Scientist: How does a nanobody grip a hydrophobic, aromatic pocket whose rim mixes charged side chains with a glycine-rich loop? That is the problem posed by this bacterial peptidyl-prolyl cis-trans isomerase.

Target: MSTDNVDELQVIDHTQGEGDEAVSGKSIVVHYSGWLYDEVGTDNKGSKFDSSLDRNDPFSFVLGAGMVIKGWDQGFAGMKVGGKRTLIIPADMGYGAAGAGGVIPPNATLVFEVELLEVRG

Starting nanobody: QVKLQESGGGLVQPGGSLRLSCASSVPVSRLRLMGWYRQAPGKQRELVAGILGDGRANYADSVKGRFTISRDDAKNTVFLQMNSLTTEDTAVYYCNAYLSMIRPGDDYWGQGTQVTVSS

Backbone model:
């Protein structure tokens, strides 16, 4: 059982973008990779559970619309195209007590590396 | 919309084997996570096995070493090989898939296939 109870979203900017800004209500296109949080892992990364980069398949969504996990709706805000971030997402902004398919355990903290590729409409 | 269809259930003696199949209406390469769950009469549904898009698998402790989940992208099918079956494995087995891990509620279920282990 994980006892990691990170209780707030952490946003760590690695690259500042120079293009259009991700604001609530806009459709954005991103690349991401996601890991379970591991306090002792390299860059706090445990098991990788998903990646759009591995598929070469950018992911799009409307920011702030509740169409993705809460940590994403809040974590992408203010990014500019070309930007890169790490998001450390507590369970209540991710998959909560339910987890997902046995791959994401209950109450798991998540680590995402994300890149903003495009802001649409 | 993802449609999942299980097959391969049936009656088998203790110690026997069965192979379940779950056919997907979309390429399995588009599914982020697929899995098998089971529900015995009067019990809650429980995870049996899961497989990620990159082929990594996880198993419930009760089936570890006896069951193997695998995927075949060319056939758009996920399999559950069940060996050394006991009467405790009797249940309806359901295939489950996530089209997206990031979108809440983007998971899909099959109708189920009955597995009965009885002498």
């Amino acid at each position: 059982m994980s006892t990691d109870n990170v209780d707030e979203l952490q946003v760590i900017d690695h690259t500042q973008g120079e293009g259009d800004e991700a604001v609530s209500g806009k459709s954005i296109v991103v690349h991401y990779s996601g890991w379970l949080y591991d306090e002792v892992g390299t860059d706090n990364k445990g098991s990788k559970f998903d990646s759009s980069l591995d598929r070469n398949d950018p992911f799009s969504f409307v920011l702030g619309a509740g169409m993705v996990i809460k940590g994403w709706d809040q974590g992408f805000a203010g990014m500019k195209v070309g930007g890169k971030r790490t998001l450390i997402i507590p369970a209540d902004m991710g998959y909560g007590a339910a987890g997902a398919g046995g791959v994401i355990p209950p109450n798991a903290t998540l680590v995402f590396e994300v890149e903003l590729l495009e802001v649409r409409g | 919309q993802v449609k999942l269809q299980e097959s391969g259930g049936g009656l088998v003696q203790p110690g026997g084997s069965l192979r379940l199949s779950c056919a997907s209406s979309v390429p399995v390469s588009r599914l982020r996570l697929m899995g098998w769950y089971r529900q015995a009469p009067g019990k809650q549904r429980e995870l049996v096995a899961g497989i990620l898009g990159d082929g990594r698998a996880n198993y419930a402790d009760s089936v570890k070493g006896r069951f193997t989940i695998s995927r075949d992208d060319a056939k758009n099918t996920v399999f559950l090989q069940m060996n050394s079956l006991t009467t405790e494995d009797t249940a309806v087995y359901y295939c489950n898939a996530y089209l997206s891990m990031i979108r809440p509620g983007d998971d899909y279920w099959g109708q189920g296939t009955q597995v009965t282990v009885s002498s």

Colleague: Every structure and binding outcome here comes from computation, not measurement. Numbering runs sequentially along each chain, without an antibody scheme, and all mutations are in the binder. At the start, its CDR3 residue Ile102 sits among target Tyr32, Phe59, Val68, Trp72 and Phe112, making a backbone hydrogen bond with target Ile69.

Scientist: Does Met34Ser+Met101Leu weaken binding?

Colleague: No, predicted binding is stronger, and this mutant becomes the running best. In CDR3, Leu101 keeps methionine's backbone hydrogen bond to target Tyr95 but rests against target Asp50 instead of Ile104. Binder position 34, in CDR1, makes no steady contact either way. Leucine may fit better, though neither mutation is tested alone.

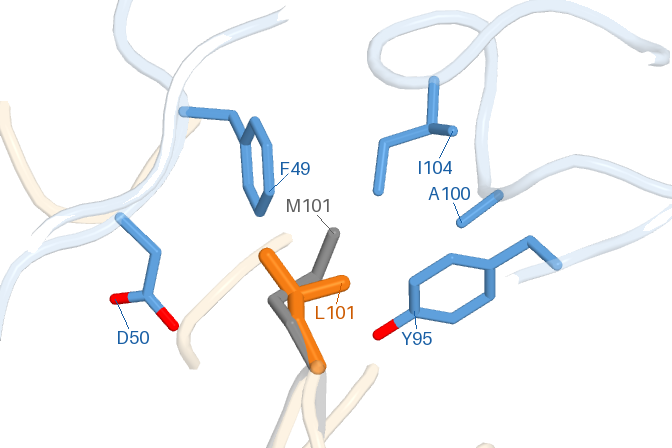
Met101Leu near target Asp50, Tyr95 and Ile104, with the old side chain gray, the new one orange and target residues blue. These views use one predicted model apiece and draw its polar contacts as dashes; the text follows the consensus of the predictions, so the two can differ.

Scientist: Give me a call on Arg103Lys: keep, cut, or indifferent?

Colleague: Indifferent; predicted binding is about flat, so arginine stays. This CDR3 side chain still lies against target Phe59 but loses its hydrogen bond to the target's Ser60 backbone, which apparently contributes little.

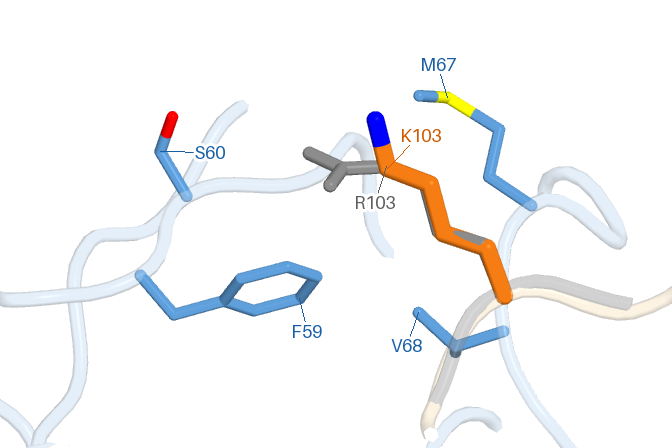
Arg103Lys beside target Phe59 and Ser60.

Scientist: Does the Gly50Arg mutant bind more tightly than the running best?

Colleague: No, about as tightly in the prediction, so it is set aside. In CDR2, glycine only grazes target Gly101, whereas arginine contacts target Gly102 and Val103 and hydrogen-bonds to the Gly102 backbone. Binder Arg32 gains a salt bridge to target Asp50. However, binder Tyr98 leaves target Ala100, and the two chains' Asp54 residues draw close. Gains and losses may cancel.

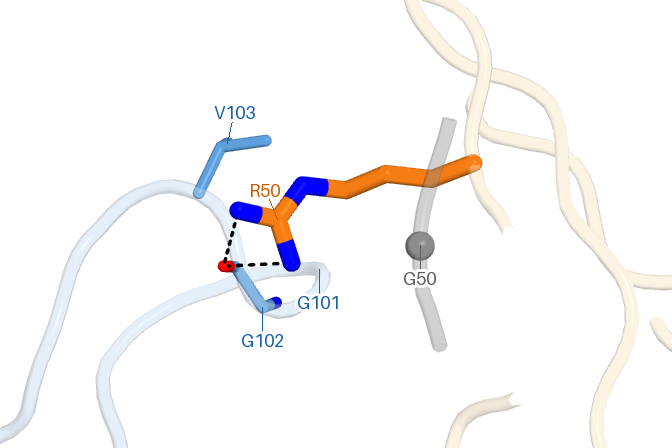
Gly50Arg beside target Gly101, Gly102 and Val103.

Scientist: Label Arg103Ile as gain, loss, or neutral.

Colleague: Neutral, as predicted, and arginine again stays. Isoleucine keeps the contact with target Phe59 and drops the Ser60 hydrogen bond, while binder Pro104 picks up target Ile69. Covering the phenylalanine seems more relevant than carrying a charge.

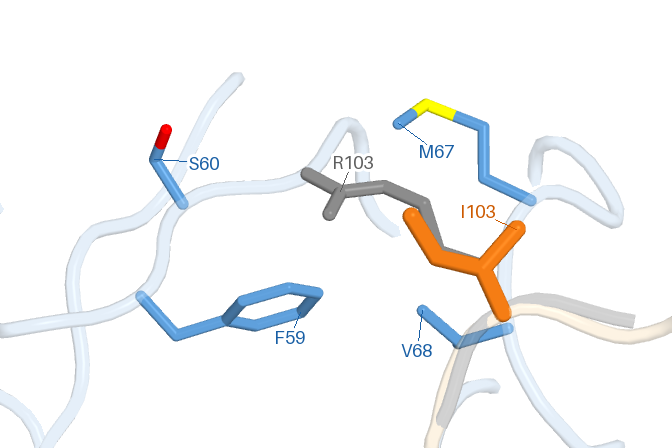
Arg103Ile beside target Phe59 and Ser60.

Scientist: Is Arg32Pro+Tyr98Ala a weaker binder?

Colleague: Yes, predicted to be far weaker. In CDR1, Arg32 lies against target Arg55 despite their like charges, while proline only skims target Asp50 and Arg55. In CDR3, alanine loses tyrosine's contact with target Ala100. Either loss could be responsible.

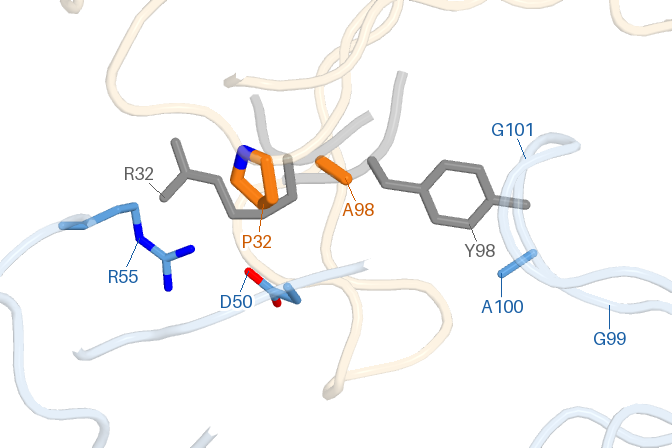
Arg32Pro+Tyr98Ala near target Asp50, Arg55 and Ala100.

Scientist: Keep or cut Gly50Lys+Leu101Glu?

Colleague: Cut; predicted binding falls sharply. The complex cannot be modelled with confidence, so there are no new contacts to read. Glutamate would put a negative charge where leucine touches target Asp50, a plausible repulsion, but the lysine may also contribute.

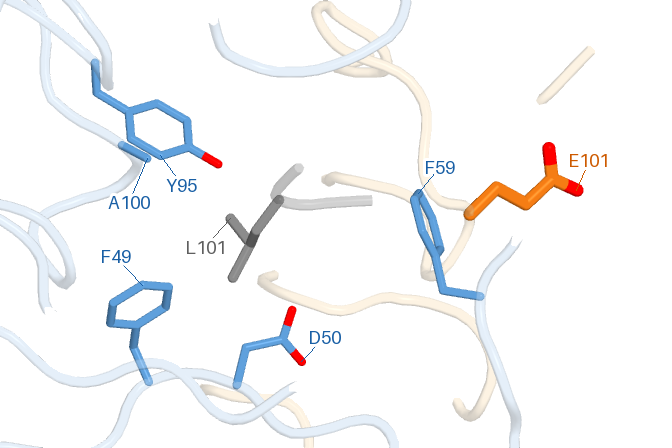
Leu101Glu laid onto the earlier design's pose, near target Phe49, Asp50 and Tyr95.

Scientist: Does Leu101Tyr bind more tightly than the running best?

Colleague: No, it is expected to bind much less tightly, and its placement is unreliable. The space leucine occupies by target Asp50 and Tyr95 may not accept a large, rigid ring.

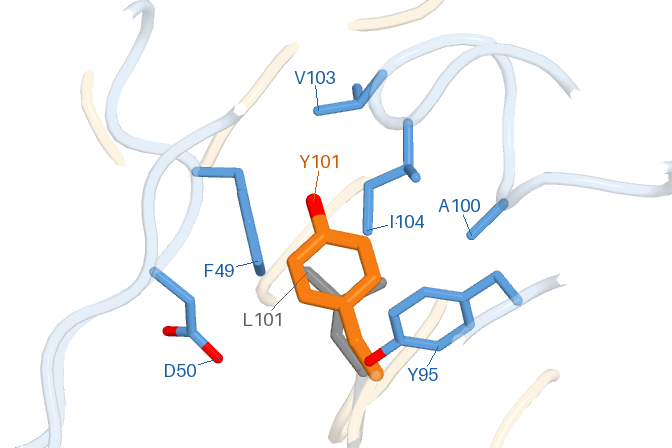
Leu101Tyr near target Phe49, Asp50 and Tyr95.

Scientist: Is Arg56Met+Arg103His a gain, a loss, or neutral?

Colleague: A predicted loss. In CDR2, methionine cannot replace arginine's hydrogen bond to the target's Lys48 backbone. His103 stays against target Phe59 and trades the Ser60 backbone hydrogen bond for one to target Met67. The earlier tolerance at binder position 103 points toward Arg56Met as the cause, without proving it.

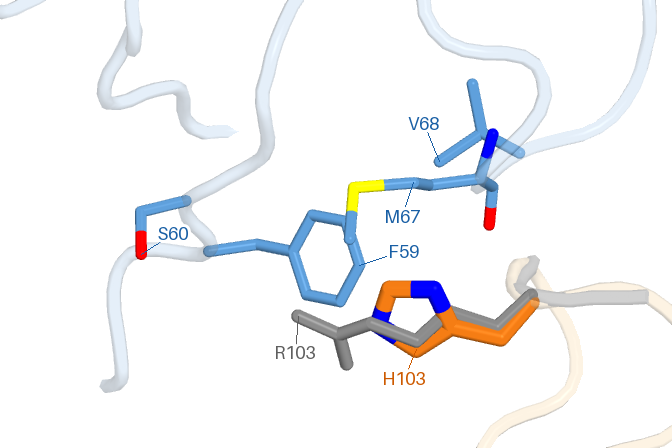
Arg103His beside target Phe59, Ser60 and Met67.

Scientist: Does Leu52His weaken binding?

Colleague: Yes, the prediction is weaker. This CDR2 leucine spans target Phe49 and Val103. Histidine still touches Phe49 and even hydrogen-bonds to its backbone, but loses Val103. A polar bond seems a poor exchange for that hydrophobic bridge.

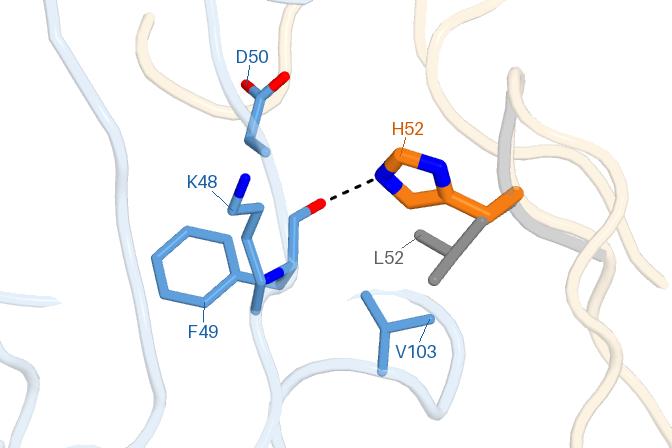
Leu52His near target Phe49 and Val103.

Scientist: What is your call on Gly50Pro?

Colleague: Keep; predicted binding improves, making this the running best. Proline's compact nonpolar ring settles against target Val103. The backbones of binder Ser29 and Gly53 gain hydrogen bonds to target Arg55, although binder Arg71 also nears that positive charge. Binder Arg32 leaves target Arg55, and framework Leu47 leaves target Gly101. Arginine at position 50 also reached Val103 without benefit, so the wider rearrangement may matter.

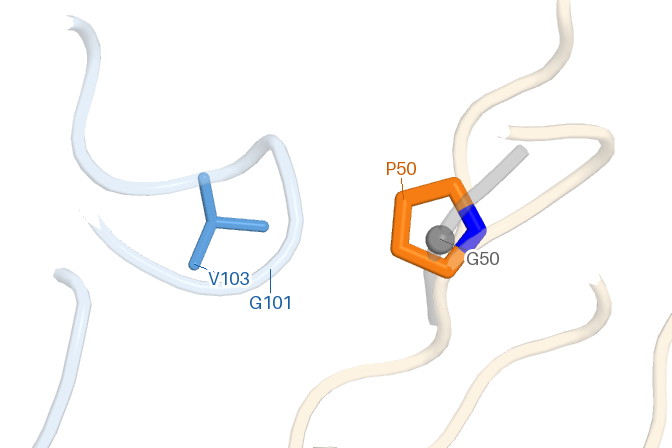
Gly50Pro beside target Gly101 and Val103.

Scientist: Does Tyr98Arg bind more tightly than that running best?

Colleague: No, far less tightly in the model. Tyrosine here covers target Ala100 and Gly101 and hydrogen-bonds to the Gly101 backbone, whereas arginine hardly reaches Ala100. The backbone hydrogen bonds to target Arg55 go too. A flat ring probably suits this exposed stretch of backbone better than a flexible, charged chain.

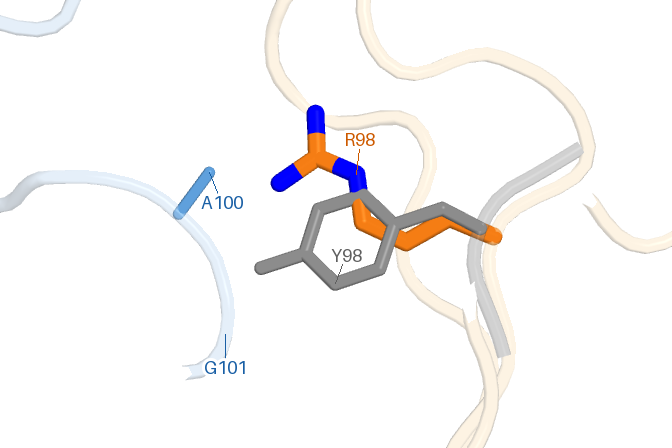
Tyr98Arg beside target Ala100 and Gly101.

Scientist: How would you label Leu33Gln+Arg103Tyr?

Colleague: A large predicted loss, with no trustworthy arrangement of the complex. Glutamine makes CDR1 polar where leucine touches target Gly101 and Val103, and tyrosine brings a bulky ring toward target Phe59. The two effects cannot be separated.

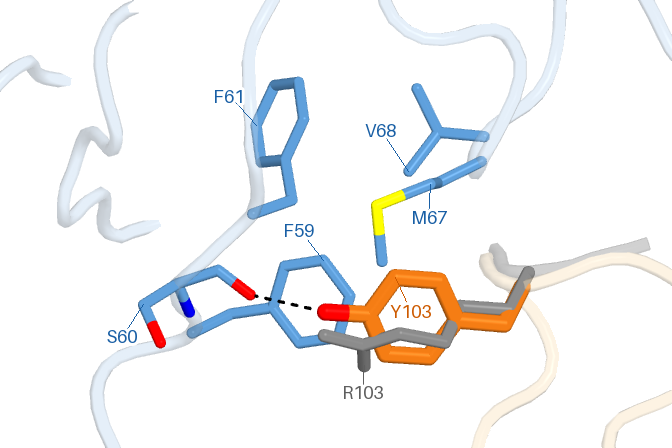
Arg103Tyr near target Phe59, Ser60 and Val68.

Scientist: Does Leu52Asp+Leu101Ile make a weaker binder?

Colleague: Yes, much weaker by prediction. Asp52 loses both target Phe49 and Val103, consistent with a charge being ill-suited to that greasy patch. Ile101 keeps leucine's contacts and adds target Phe49, but its own effect is unknown. Binder Pro50 also leaves target Val103, and the backbone hydrogen bonds to target Arg55 disappear.

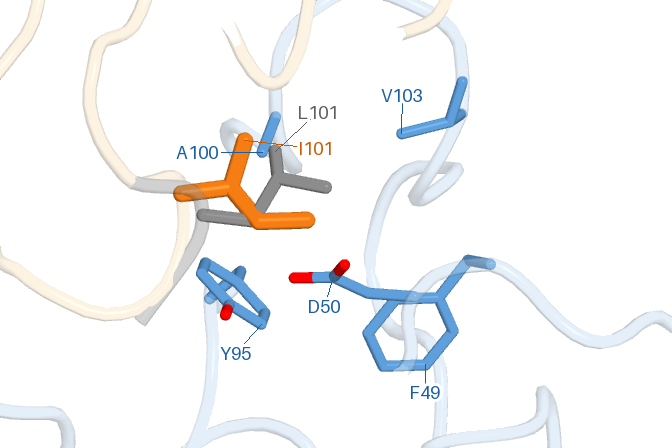
Leu101Ile near target Phe49, Asp50 and Tyr95.

Scientist: Keep, cut, or indifferent on Leu101Val?

Colleague: Cut; computed binding worsens greatly. Valine retains the backbone hydrogen bond to target Tyr95 but touches target Phe49 instead of Asp50, and the hydrogen bonds to target Arg55 are lost. With both smaller valine and larger tyrosine faring badly, this position seems to need a particular size and shape.

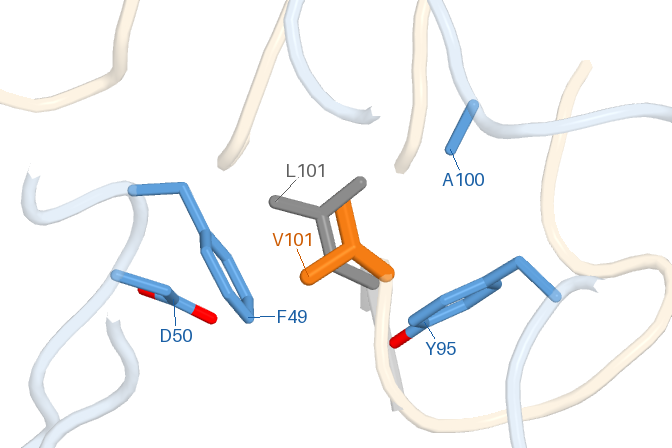
Leu101Val near target Phe49, Asp50 and Tyr95.

Scientist: Does Arg56Thr+Tyr98Val bind more tightly than the running best?

Colleague: No, predicted binding is far weaker. Threonine loses the hydrogen bond to target Lys48, and valine loses target Ala100 and Gly101. Binder Pro50's contact and the hydrogen bonds to target Arg55 also vanish. Both side chains are probably too short, though their shares of the loss are unknown.

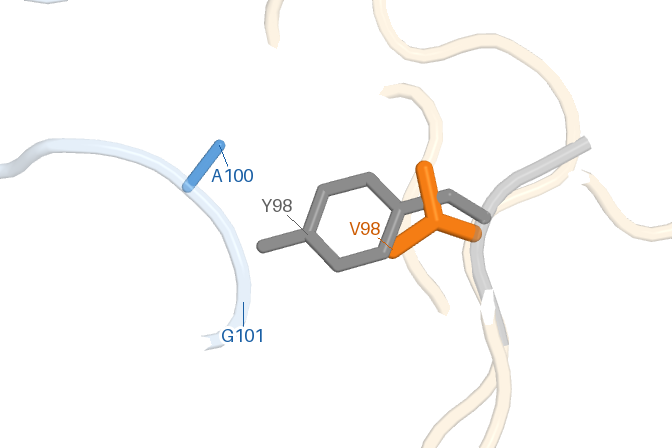
Tyr98Val beside target Ala100 and Gly101.

Scientist: Label Ser29Arg+Gly53Tyr: gain, loss, or neutral?

Colleague: A predicted gain, and it becomes the running best. In CDR2, Tyr53 gives up glycine's backbone hydrogen bond to target Arg55 but lies across target Phe49, Asp50 and Asp54, hydrogen-bonding to Asp54. In CDR1, Arg29 keeps serine's backbone hydrogen bond to target Arg55 and now rests against that residue despite the like charge. Added contact area may explain the gain, but neither mutation can take sole credit.

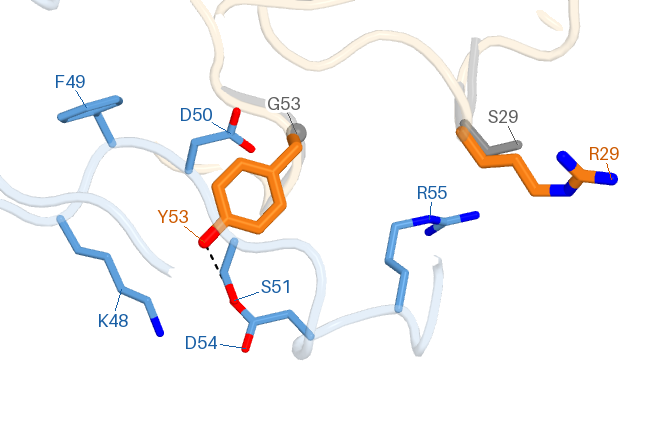
Ser29Arg+Gly53Tyr near target Phe49, Asp50, Asp54 and Arg55.

Scientist: Which design is best overall?

Colleague: That last mutant, carrying Ser29Arg+Met34Ser+Gly50Pro+Gly53Tyr+Met101Leu. Its interface is confidently modelled, and its predicted binding is far better than the starting nanobody's.

Final nanobody: QVKLQESGGGLVQPGGSLRLSCASSVPVRRLRLSGWYRQAPGKQRELVAPILYDGRANYADSVKGRFTISRDDAKNTVFLQMNSLTTEDTAVYYCNAYLSLIRPGDDYWGQGTQVTVSS

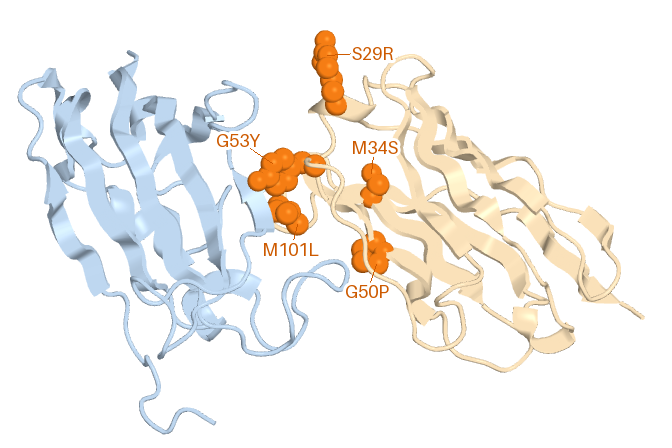
The final complex, with the target pale blue, the binder pale orange and side chains that differ from the start as orange spheres.

Scientist: So what does this target want from a binder?

Colleague: The predictions favor a hydrophobic center with well-fitted side chains around it. Binder Ile102 fills the aromatic pocket, although it is never varied. Beside it, position 101 favors leucine, and position 103 accepts arginine, lysine or isoleucine against target Phe59. Nonpolar Leu33, Pro50 and Leu52 of the binder surround target Val103, while binder Tyr98 covers the neighboring Ala100 and Gly101.

At the polar rim, the favored design pairs binder Arg29 with Tyr53 near target Asp54 and Arg55. Its Arg32 forms a salt bridge with target Asp50, and its Arg56 reaches the target's Lys48 backbone, though these residues are only ever changed in pairs of mutations.

The predictions argue against polar replacements for binder Leu52, giving up the ring at 98, and valine or tyrosine at 101. Glutamate at 101, glutamine at 33 and replacing Arg56 are also suspect, on evidence from double mutants alone.